# Tuning a minibinder against a YCII-related protein

The target was a YCII-related domain-containing protein from Pseudomonadota, possibly a single domain of a longer chain.

Target sequence: MFLVDMNFVDLEKITPELTEQHKCYLAKQYEANTLMFGGRKVPRTGGILISMHDNEQQIKEVLASDPFVQSGAVTYTITEFVPVMASRDYAHLLA

Starting minibinder, 90 residues: SGLRGIARRVQNEVRSKISDEVLRVLARAQDKIVRIPEEANGRTDEDDFEEMLEIAEDAYEELEERGASAEEIETVRKALDILIALIFAF

Backbone model:
Amino acid sequence: MFLVDMNFVDLEKITPELTEQHKCYLAKQYEANTLMFGGRKVPRTGGILISMHDNEQQIKEVLASDPFVQSGAVTYTITEFVPVMASRDYAHLLA
Amino acid sequence: SGLRGIARRVQNEVRSKISDEVLRVLARAQDKIVRIPEEANGRTDEDDFEEMLEIAEDAYEELEERGASAEEIETVRKALDILIALIFAF
Repeated sequence: MFLVDMNFVDLEKITPELTEQHKCYLAKQYEANTLMFGGRKVPRTGGILISMHDNEQQIKEVLASDPFVQSGAVTYTITEFVPVMASRDYAHLLA
Repeated sequence: SGLRGIARRVQNEVRSKISDEVLRVLARAQDKIVRIPEEANGRTDEDDFEEMLEIAEDAYEELEERGASAEEIETVRKALDILIALIFAF
């Protein structure tokens, strides 16, 4: 499982048009189940995306399609983790 | 908040393009806009977006009443567009 930590680095590129393209991109990934879920950081410095991909190269290929990444509006880091324990409602993520 | 830091960075980027009076109108509009996601703990919705657009429109009307140039008003519009877009990213 991968945690993707995105940060805004070029604010002039965060236009309404690019942001709409980014939101459409994310909607396609959630529909295709290539991203599991994500959201807005608090404080609002960027976003976090969660993926169940098996290897880092797969998630990098998905992220390379993100308009925010392609434009250079954001940078990101990737942390791989192994889910070990979960609440009852999320125990299926451990398999 | 990270939004207030971003608002200040945008102000610094445009400071040389606009008068101090126009900058103060921008700063007040940014303050009103950033309070919305701060009070909602980042959970903003379509009603909040419409409120931010109304705040921006009020700022443009104030700039017109004060006799700001079309170029100065466009500078403020771009600055507020960036802030609002960033609030609704992700």

The site on the target combined strand residues such as M6, F8, R40, G46 and G47, helical residues such as L11, E12, P16, T19, H22, K23 and F68, and loop residues such as I14, R44 and T45. The starting binder met it mainly through helix 1, helix 4 and the C-terminal tail.

All structures and binding effects described here were computed, not measured. Each round mutated the running best, the most favorable design up to that point. Residues belong to the binder unless marked as the target's.

## Round 1: V10->I

The V10->I variant's predicted affinity was higher than that of the starting design. In helix 1, valine had made no steady contact, whereas isoleucine just grazed target L11. The extra methyl group may have extended the hydrophobic surface facing that leucine, although so light a touch was a thin explanation. The variant became the running best.

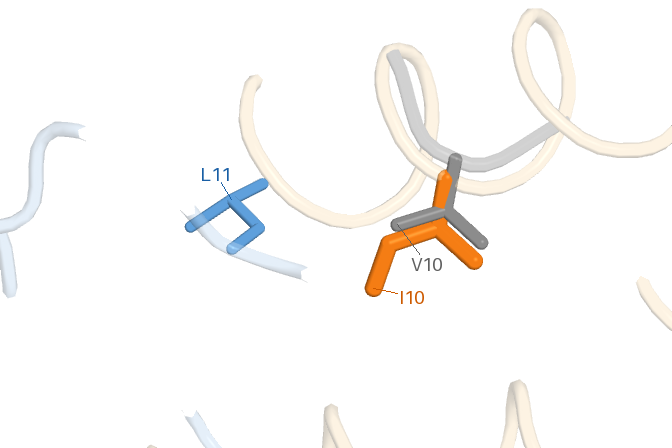
V10->I beside target L11, with the old side chain in gray, the new one in orange and the target's residues in blue. In every panel, a dashed line is a polar contact in that particular model; the text counts only contacts that most of the models share.

## Round 2: A85->Y

The predicted consequence of A85->Y was strengthened binding. In the running best, this helix 4 alanine rested against target T19, while tyrosine covered both target P16 and T19. Aromatic rings sit well on proline, and the broader face probably buried more surface. Nearby, F88 and A89 lost backbone hydrogen bonds to target R40, and A89 gained one to target H22. The mutation was kept.

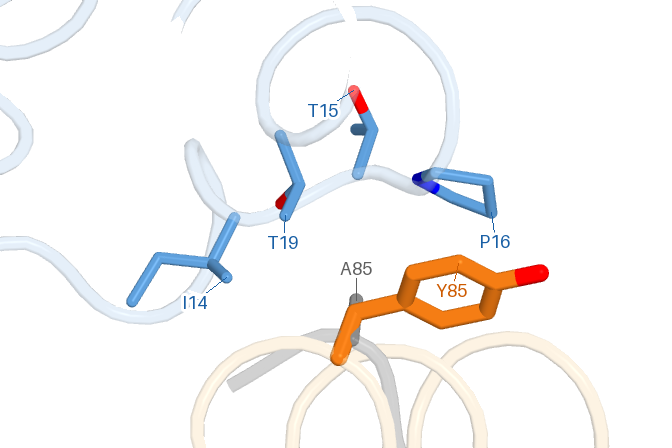
A85->Y with target I14, T15, P16 and T19.

## Round 3: L86->F

L86->F pushed predicted binding sharply downward. Leucine in helix 4 had nestled against target F8 and I14, but the phenylalanine variant could not be placed on the target with confidence. Both side chains are hydrophobic, so the likely problem was the size and rigidity of the ring. L86 stayed.

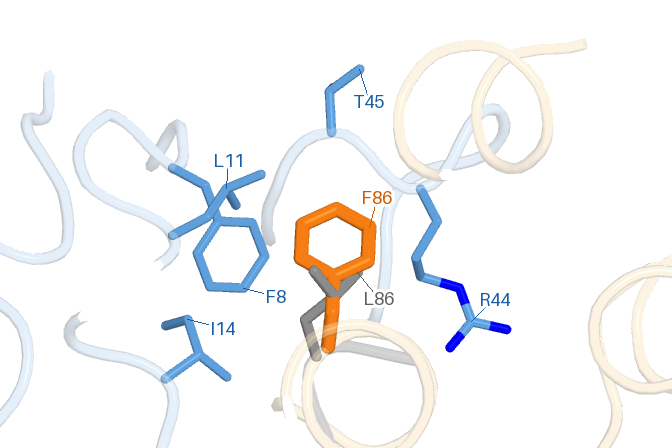
L86->F with target F8, L11, I14, R44 and T45.

## Round 4: P37->V/F88->D

Set against the running best, P37->V/F88->D was predicted to bind tighter. F88, at the end of helix 4, had only brushed target K23 and R40. Aspartate formed salt bridges with both positive side chains and a backbone hydrogen bond to target R40. Position 37 skimmed target R44 before and after, although removing proline could have steadied helix 2. This round could not divide the credit, and both mutations were carried forward.

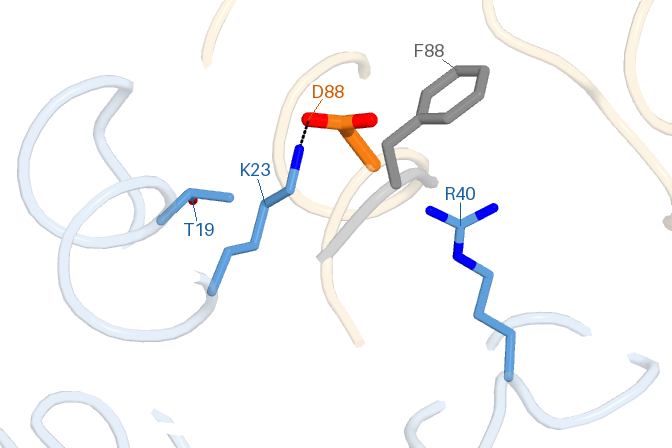
F88->D with target T19, K23 and R40.

## Round 5: L86->F/F90->V

Next to the running best, L86->F/F90->V was modelled as binding far worse. The terminal F90 had lain among target M6, F8, H22, G46, G47 and F68, a pocket that valine would struggle to fill. No reliable complex emerged, but L86->F alone had already had that effect, so the cost of valine remained unknown. Neither mutation was kept.

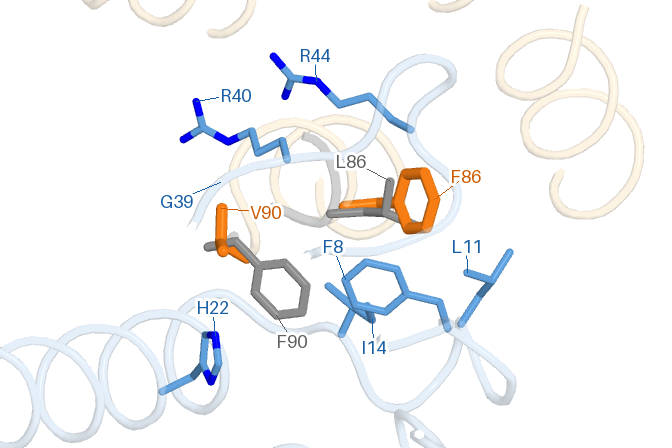
L86->F/F90->V with target F8, L11, I14, H22, G39, R40 and R44.

## Round 6: A7->V/D88->A

With A7->V/D88->A in place, the binder was expected to bind about as before. Position 7 in helix 1 had no steady target contact in either form. Alanine at 88 gave up the salt bridges to target K23 and R40 while keeping the backbone hydrogen bond. Those charge pairs may have been worth little, as often happens when water competes for them. The running best was unchanged.

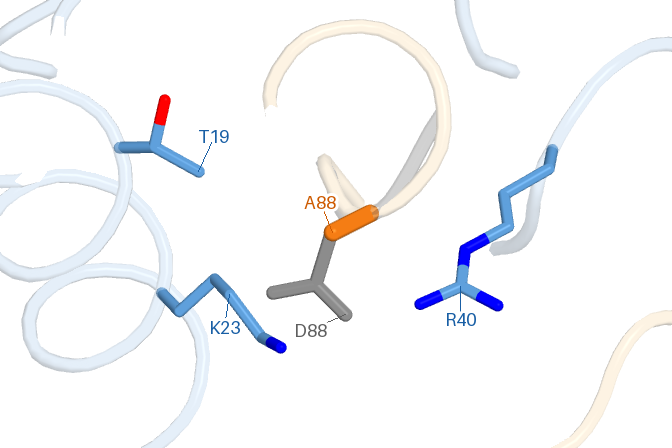
D88->A with target T19, K23 and R40.

## Round 7: G42->Q/Y85->A

The G42->Q/Y85->A variant's computed affinity was lower than that of the running best. Glutamine in the binder's loop retained the backbone hydrogen bond to target R44 and added packing against target V42. Alanine at 85 still reached target P16 and T19, but with a much smaller side chain. Losing the ring was a plausible cause given round 2, though glutamine could have contributed. Both were dropped.

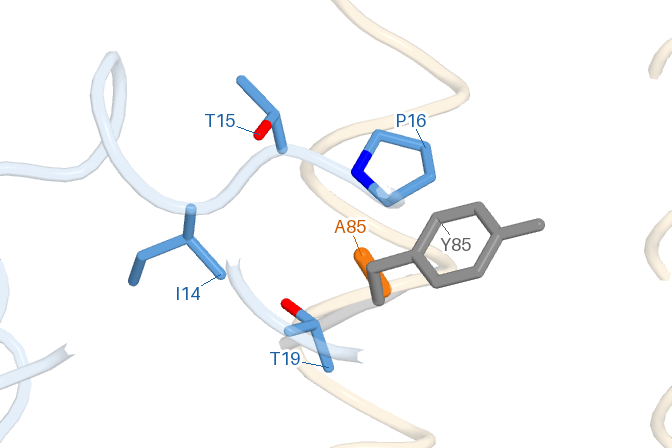
Y85->A with target I14, T15, P16 and T19.

## Round 8: D88->F

The computed consequence of D88->F was essentially preserved binding. Restoring phenylalanine exchanged the salt bridges for glancing contacts with target K23, R40 and R44. Because this undid half of round 4 at no clear cost, P37->V became the likelier source of that gain, for reasons its contacts did not reveal. The running best retained D88.

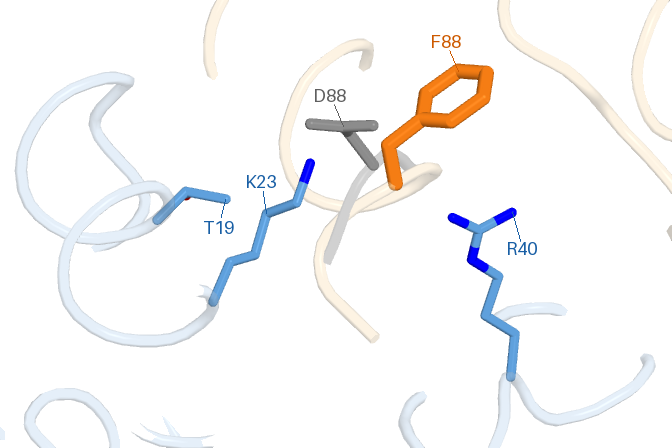
D88->F with target T19, K23 and R40.

## Round 9: I82->F/A89->R

I82->F/A89->R drove modelled binding steeply downward. I82 in helix 4 had leaned on target L11, and A89 in the tail had tucked against target F8 and F68. The variant had no dependable binding arrangement. A long, charged arginine would be awkward against those aromatic rings, and added bulk at 82 might also have interfered. The pair was rejected.

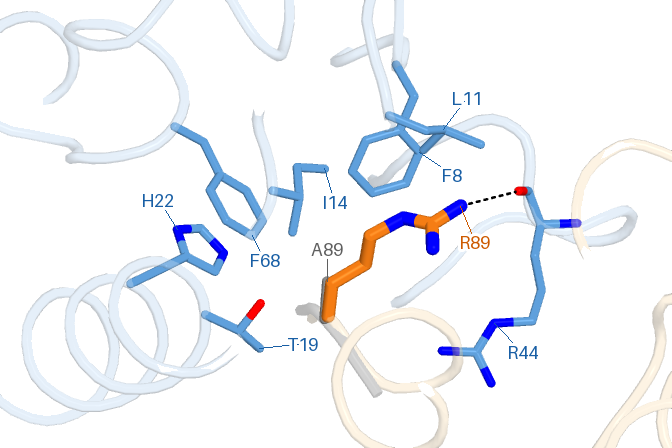
A89->R with target F8, L11, I14, T19, H22, R44 and F68.

## Round 10: E13->L/D88->F

Between E13->L/D88->F and the running best, the variant was the tighter predicted binder. E13 in helix 1 had held a negative charge close to target E12, and leucine replaced that repulsion with packing on the same residue. Position 88 again lost its salt bridges. Since D88->F alone had been neutral, the gain pointed to E13->L. Both mutations entered the running best.

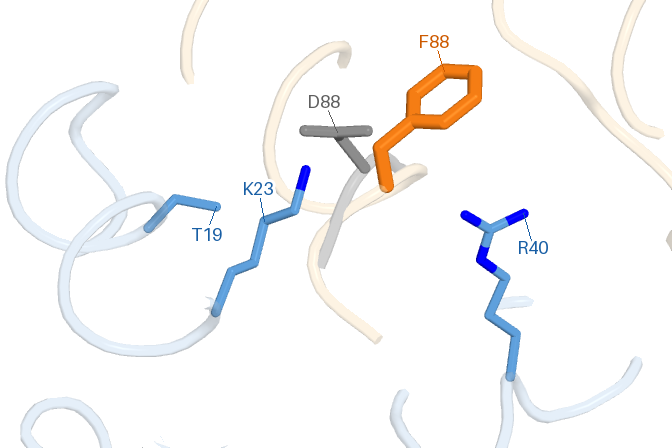
D88->F beside target T19, K23 and R40.

## Round 11: R9->W/Y85->V

Compared with the running best, R9->W/Y85->V was predicted to bind far worse. R9 in helix 1 had hydrogen-bonded to the backbone of target V9 and lain against target L11. Tryptophan touched both but lacked the bond. Valine at 85 met target I14, P16 and T19, yet it offers less surface than tyrosine and fits helices poorly. Either mutation could have been responsible, and neither was kept.

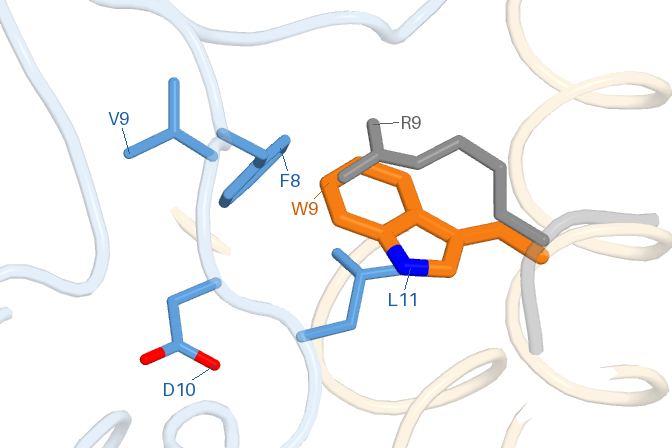
R9->W with target F8, V9, D10 and L11.

## Round 12: I87->W

Once I87->W was introduced, the binder was expected to hold the target far more loosely. This helix 4 position kept both its packing and its backbone hydrogen bond with target R44. However, L3 lost contact with that arginine, and I6 came away from target L11 and T45. The bulky indole may have displaced helix 1, outweighing new contacts near the tail. I87 was retained.

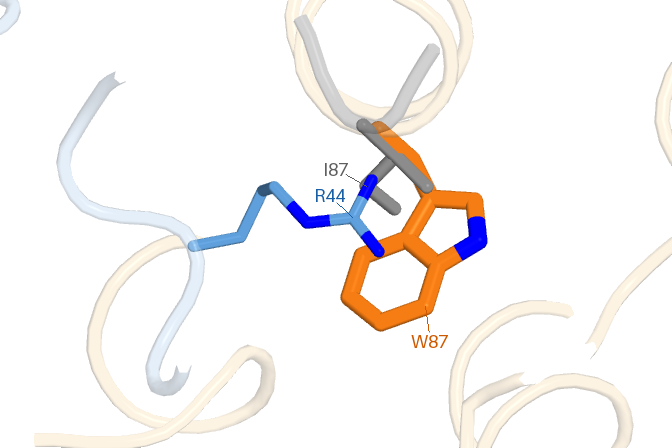
I87->W with target R44.

## Round 13: Y85->A/L86->Y

The modelled affinity of Y85->A/L86->Y was far below that of the running best. Alanine at 85 lost target P16. Tyrosine at 86 kept target F8 and I14, added target L11 and R44, and hydrogen-bonded to the latter's backbone. Meanwhile I6, R9 and T44 each lost an interaction, suggesting that the ring was accommodated at a cost elsewhere. The two effects could not be separated, and both mutations were discarded.

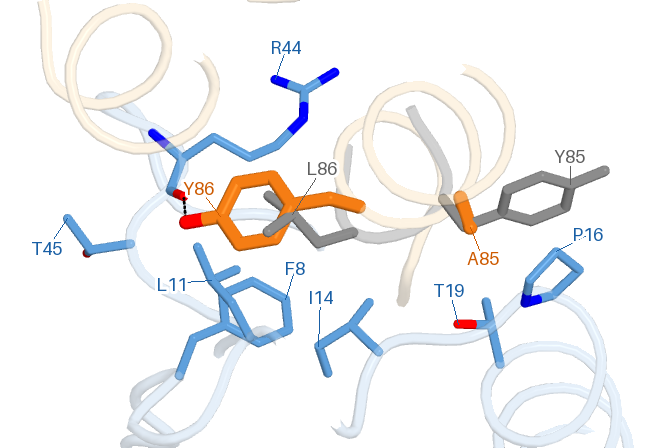
Y85->A/L86->Y with target F8, L11, I14, P16, T19, R44 and T45.

## Round 14: R9->M/A89->L

The predicted consequence of R9->M/A89->L was greatly weakened binding. Methionine preserved packing on target L11 but could not donate arginine's hydrogen bond to target V9. Leucine at 89 stayed against target F8 and F68 and reached target T19, while I6 lost its packing. Crowding beneath the tail, the missing bond or both may have been to blame. The running best stood.

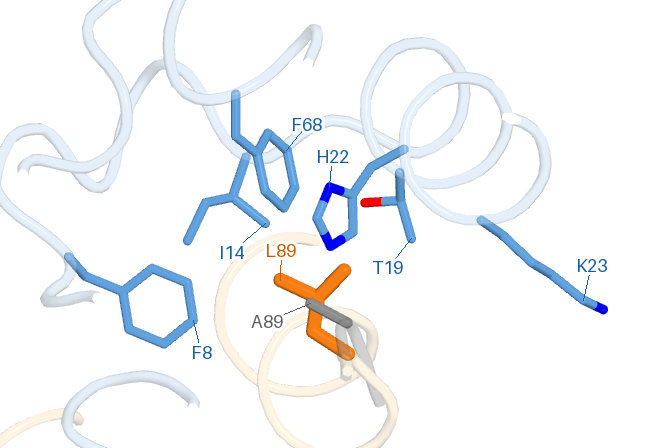
A89->L with target F8, I14, T19, H22, K23 and F68.

## Round 15: F88->T/F90->Y

F88->T/F90->Y moved computed binding downward. Threonine made backbone hydrogen bonds to target K23 and R40, and tyrosine kept the packing partners of F90 while adding target F68. Elsewhere, T44 lost its bonds to target R40. Position 88 had tolerated varied side chains, so a polar hydroxyl in the largely hydrophobic terminal pocket was the likelier, though unproven, liability. Neither mutation was carried forward.

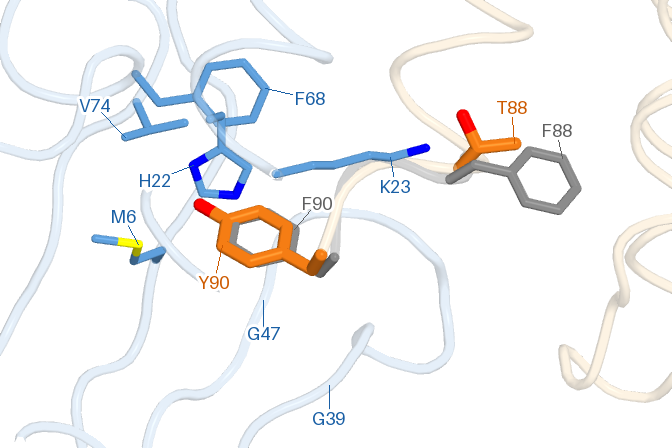
F88->T/F90->Y with target M6, H22, K23, G39, G47, F68 and V74.

## Round 16: A89->Y/F90->L

Against the running best, A89->Y/F90->L was a much weaker predicted binder. The alanine and phenylalanine had fitted together around target F8 and H22, and their replacements gave no trustworthy pose to inspect. Tyrosine may have overfilled the space at 89 while leucine left the terminal pocket without a flat ring. The tail stayed as it was.

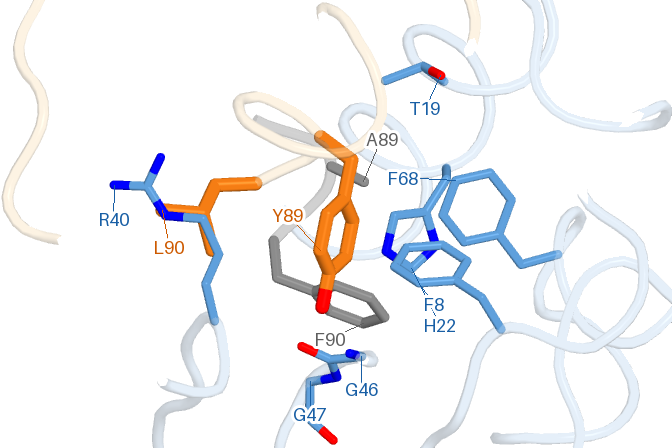
A89->Y/F90->L with target F8, T19, H22, R40, G46, G47 and F68.

## Round 17: F88->A

Next to the running best, F88->A was predicted to bind about equally well. The ring's faint contacts with target K23 and R40 disappeared. A88 and A89 gained backbone hydrogen bonds to target R40 as T44 lost its bonds to that residue. The result supported the view that the side chain at 88 contributed little. With no clear gain, F88 remained.

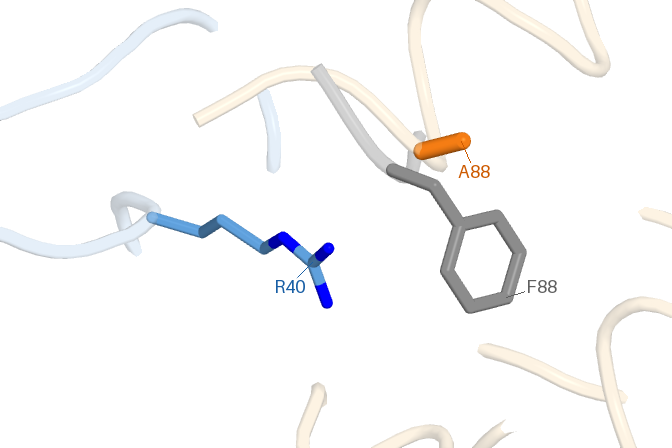
F88->A with target R40.

## Round 18: I10->Y/D81->N

With I10->Y/D81->N installed, the binder was modelled as holding the target much more loosely. Where isoleucine had grazed target L11, tyrosine packed against and hydrogen-bonded to target E12. However, I6 lost target T45 and R9 lost its bond to target V9, hinting that helix 1 had shifted. Asparagine at 81 removed a charge from helix 4 but still rested on target P16. Neither mutation was tested alone, and both were dropped.

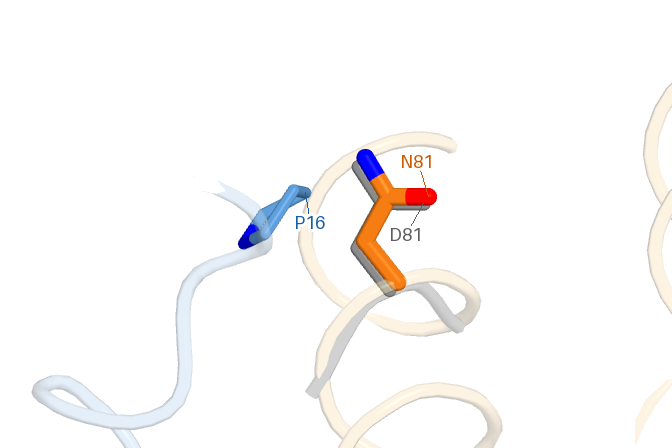
D81->N with target P16.

## Round 19: I82->F

I82->F sent predicted binding far downward. Isoleucine had sat against target L11 and I14, whereas phenylalanine met target L11 and E12, exchanging a hydrophobic partner for a charged one. L3 also lost target R44, and T44 lost its bonds to target R40. The ring probably did not fit where the branched side chain had, which may also have mattered in round 9. I82 was kept.

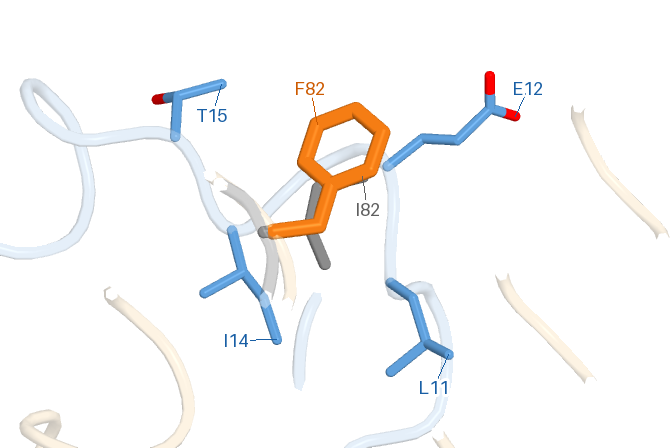
I82->F with target L11, E12, I14 and T15.

## The final design

The best design overall came from round 10 and was predicted to bind far better than the start, with a confidently modelled interface. It carried V10->I/E13->L/P37->V/A85->Y, position 88 having returned to its original phenylalanine.

Final sequence: SGLRGIARRIQNLVRSKISDEVLRVLARAQDKIVRIVEEANGRTDEDDFEEMLEIAEDAYEELEERGASAEEIETVRKALDILIYLIFAF

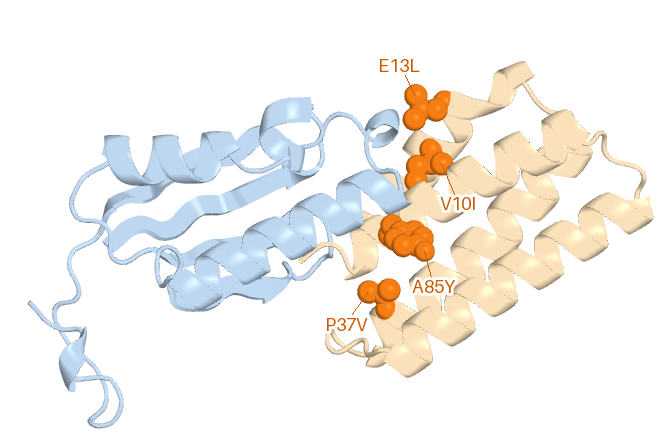
The final complex, with the target in pale blue, the binder in pale orange and the side chains that differ from the start as orange spheres.

## What this target wants from a binder

The predictions favored a closely fitted hydrophobic surface on helix 4 and the tail. That meant branched aliphatic side chains at 82 and 86 against the patch formed by target F8, L11 and I14, isoleucine at 87 beside target R44, and tyrosine at 85 over target P16 and T19. They also favored a small alanine at 89 and phenylalanine at 90 in the pocket by target M6, F8 and H22, although these positions were only ever changed in pairs of mutations.

On helix 1, the preferred residues were isoleucine at 10 and leucine in place of a negative charge at 13, next to target E12. Less directly, the results supported arginine at 9, bonded to the target backbone, and valine over proline at 37 in helix 2. Position 88 accepted phenylalanine, aspartate or alanine about equally.

The predictions disfavored aromatic rings at 82, 86 and 87, along with every variant that enlarged 89 or shrank Y85. Extra contacts and salt bridges were poor guides on their own, since a larger side chain often gained neighbors while helix 1 or the loop at T44 lost them.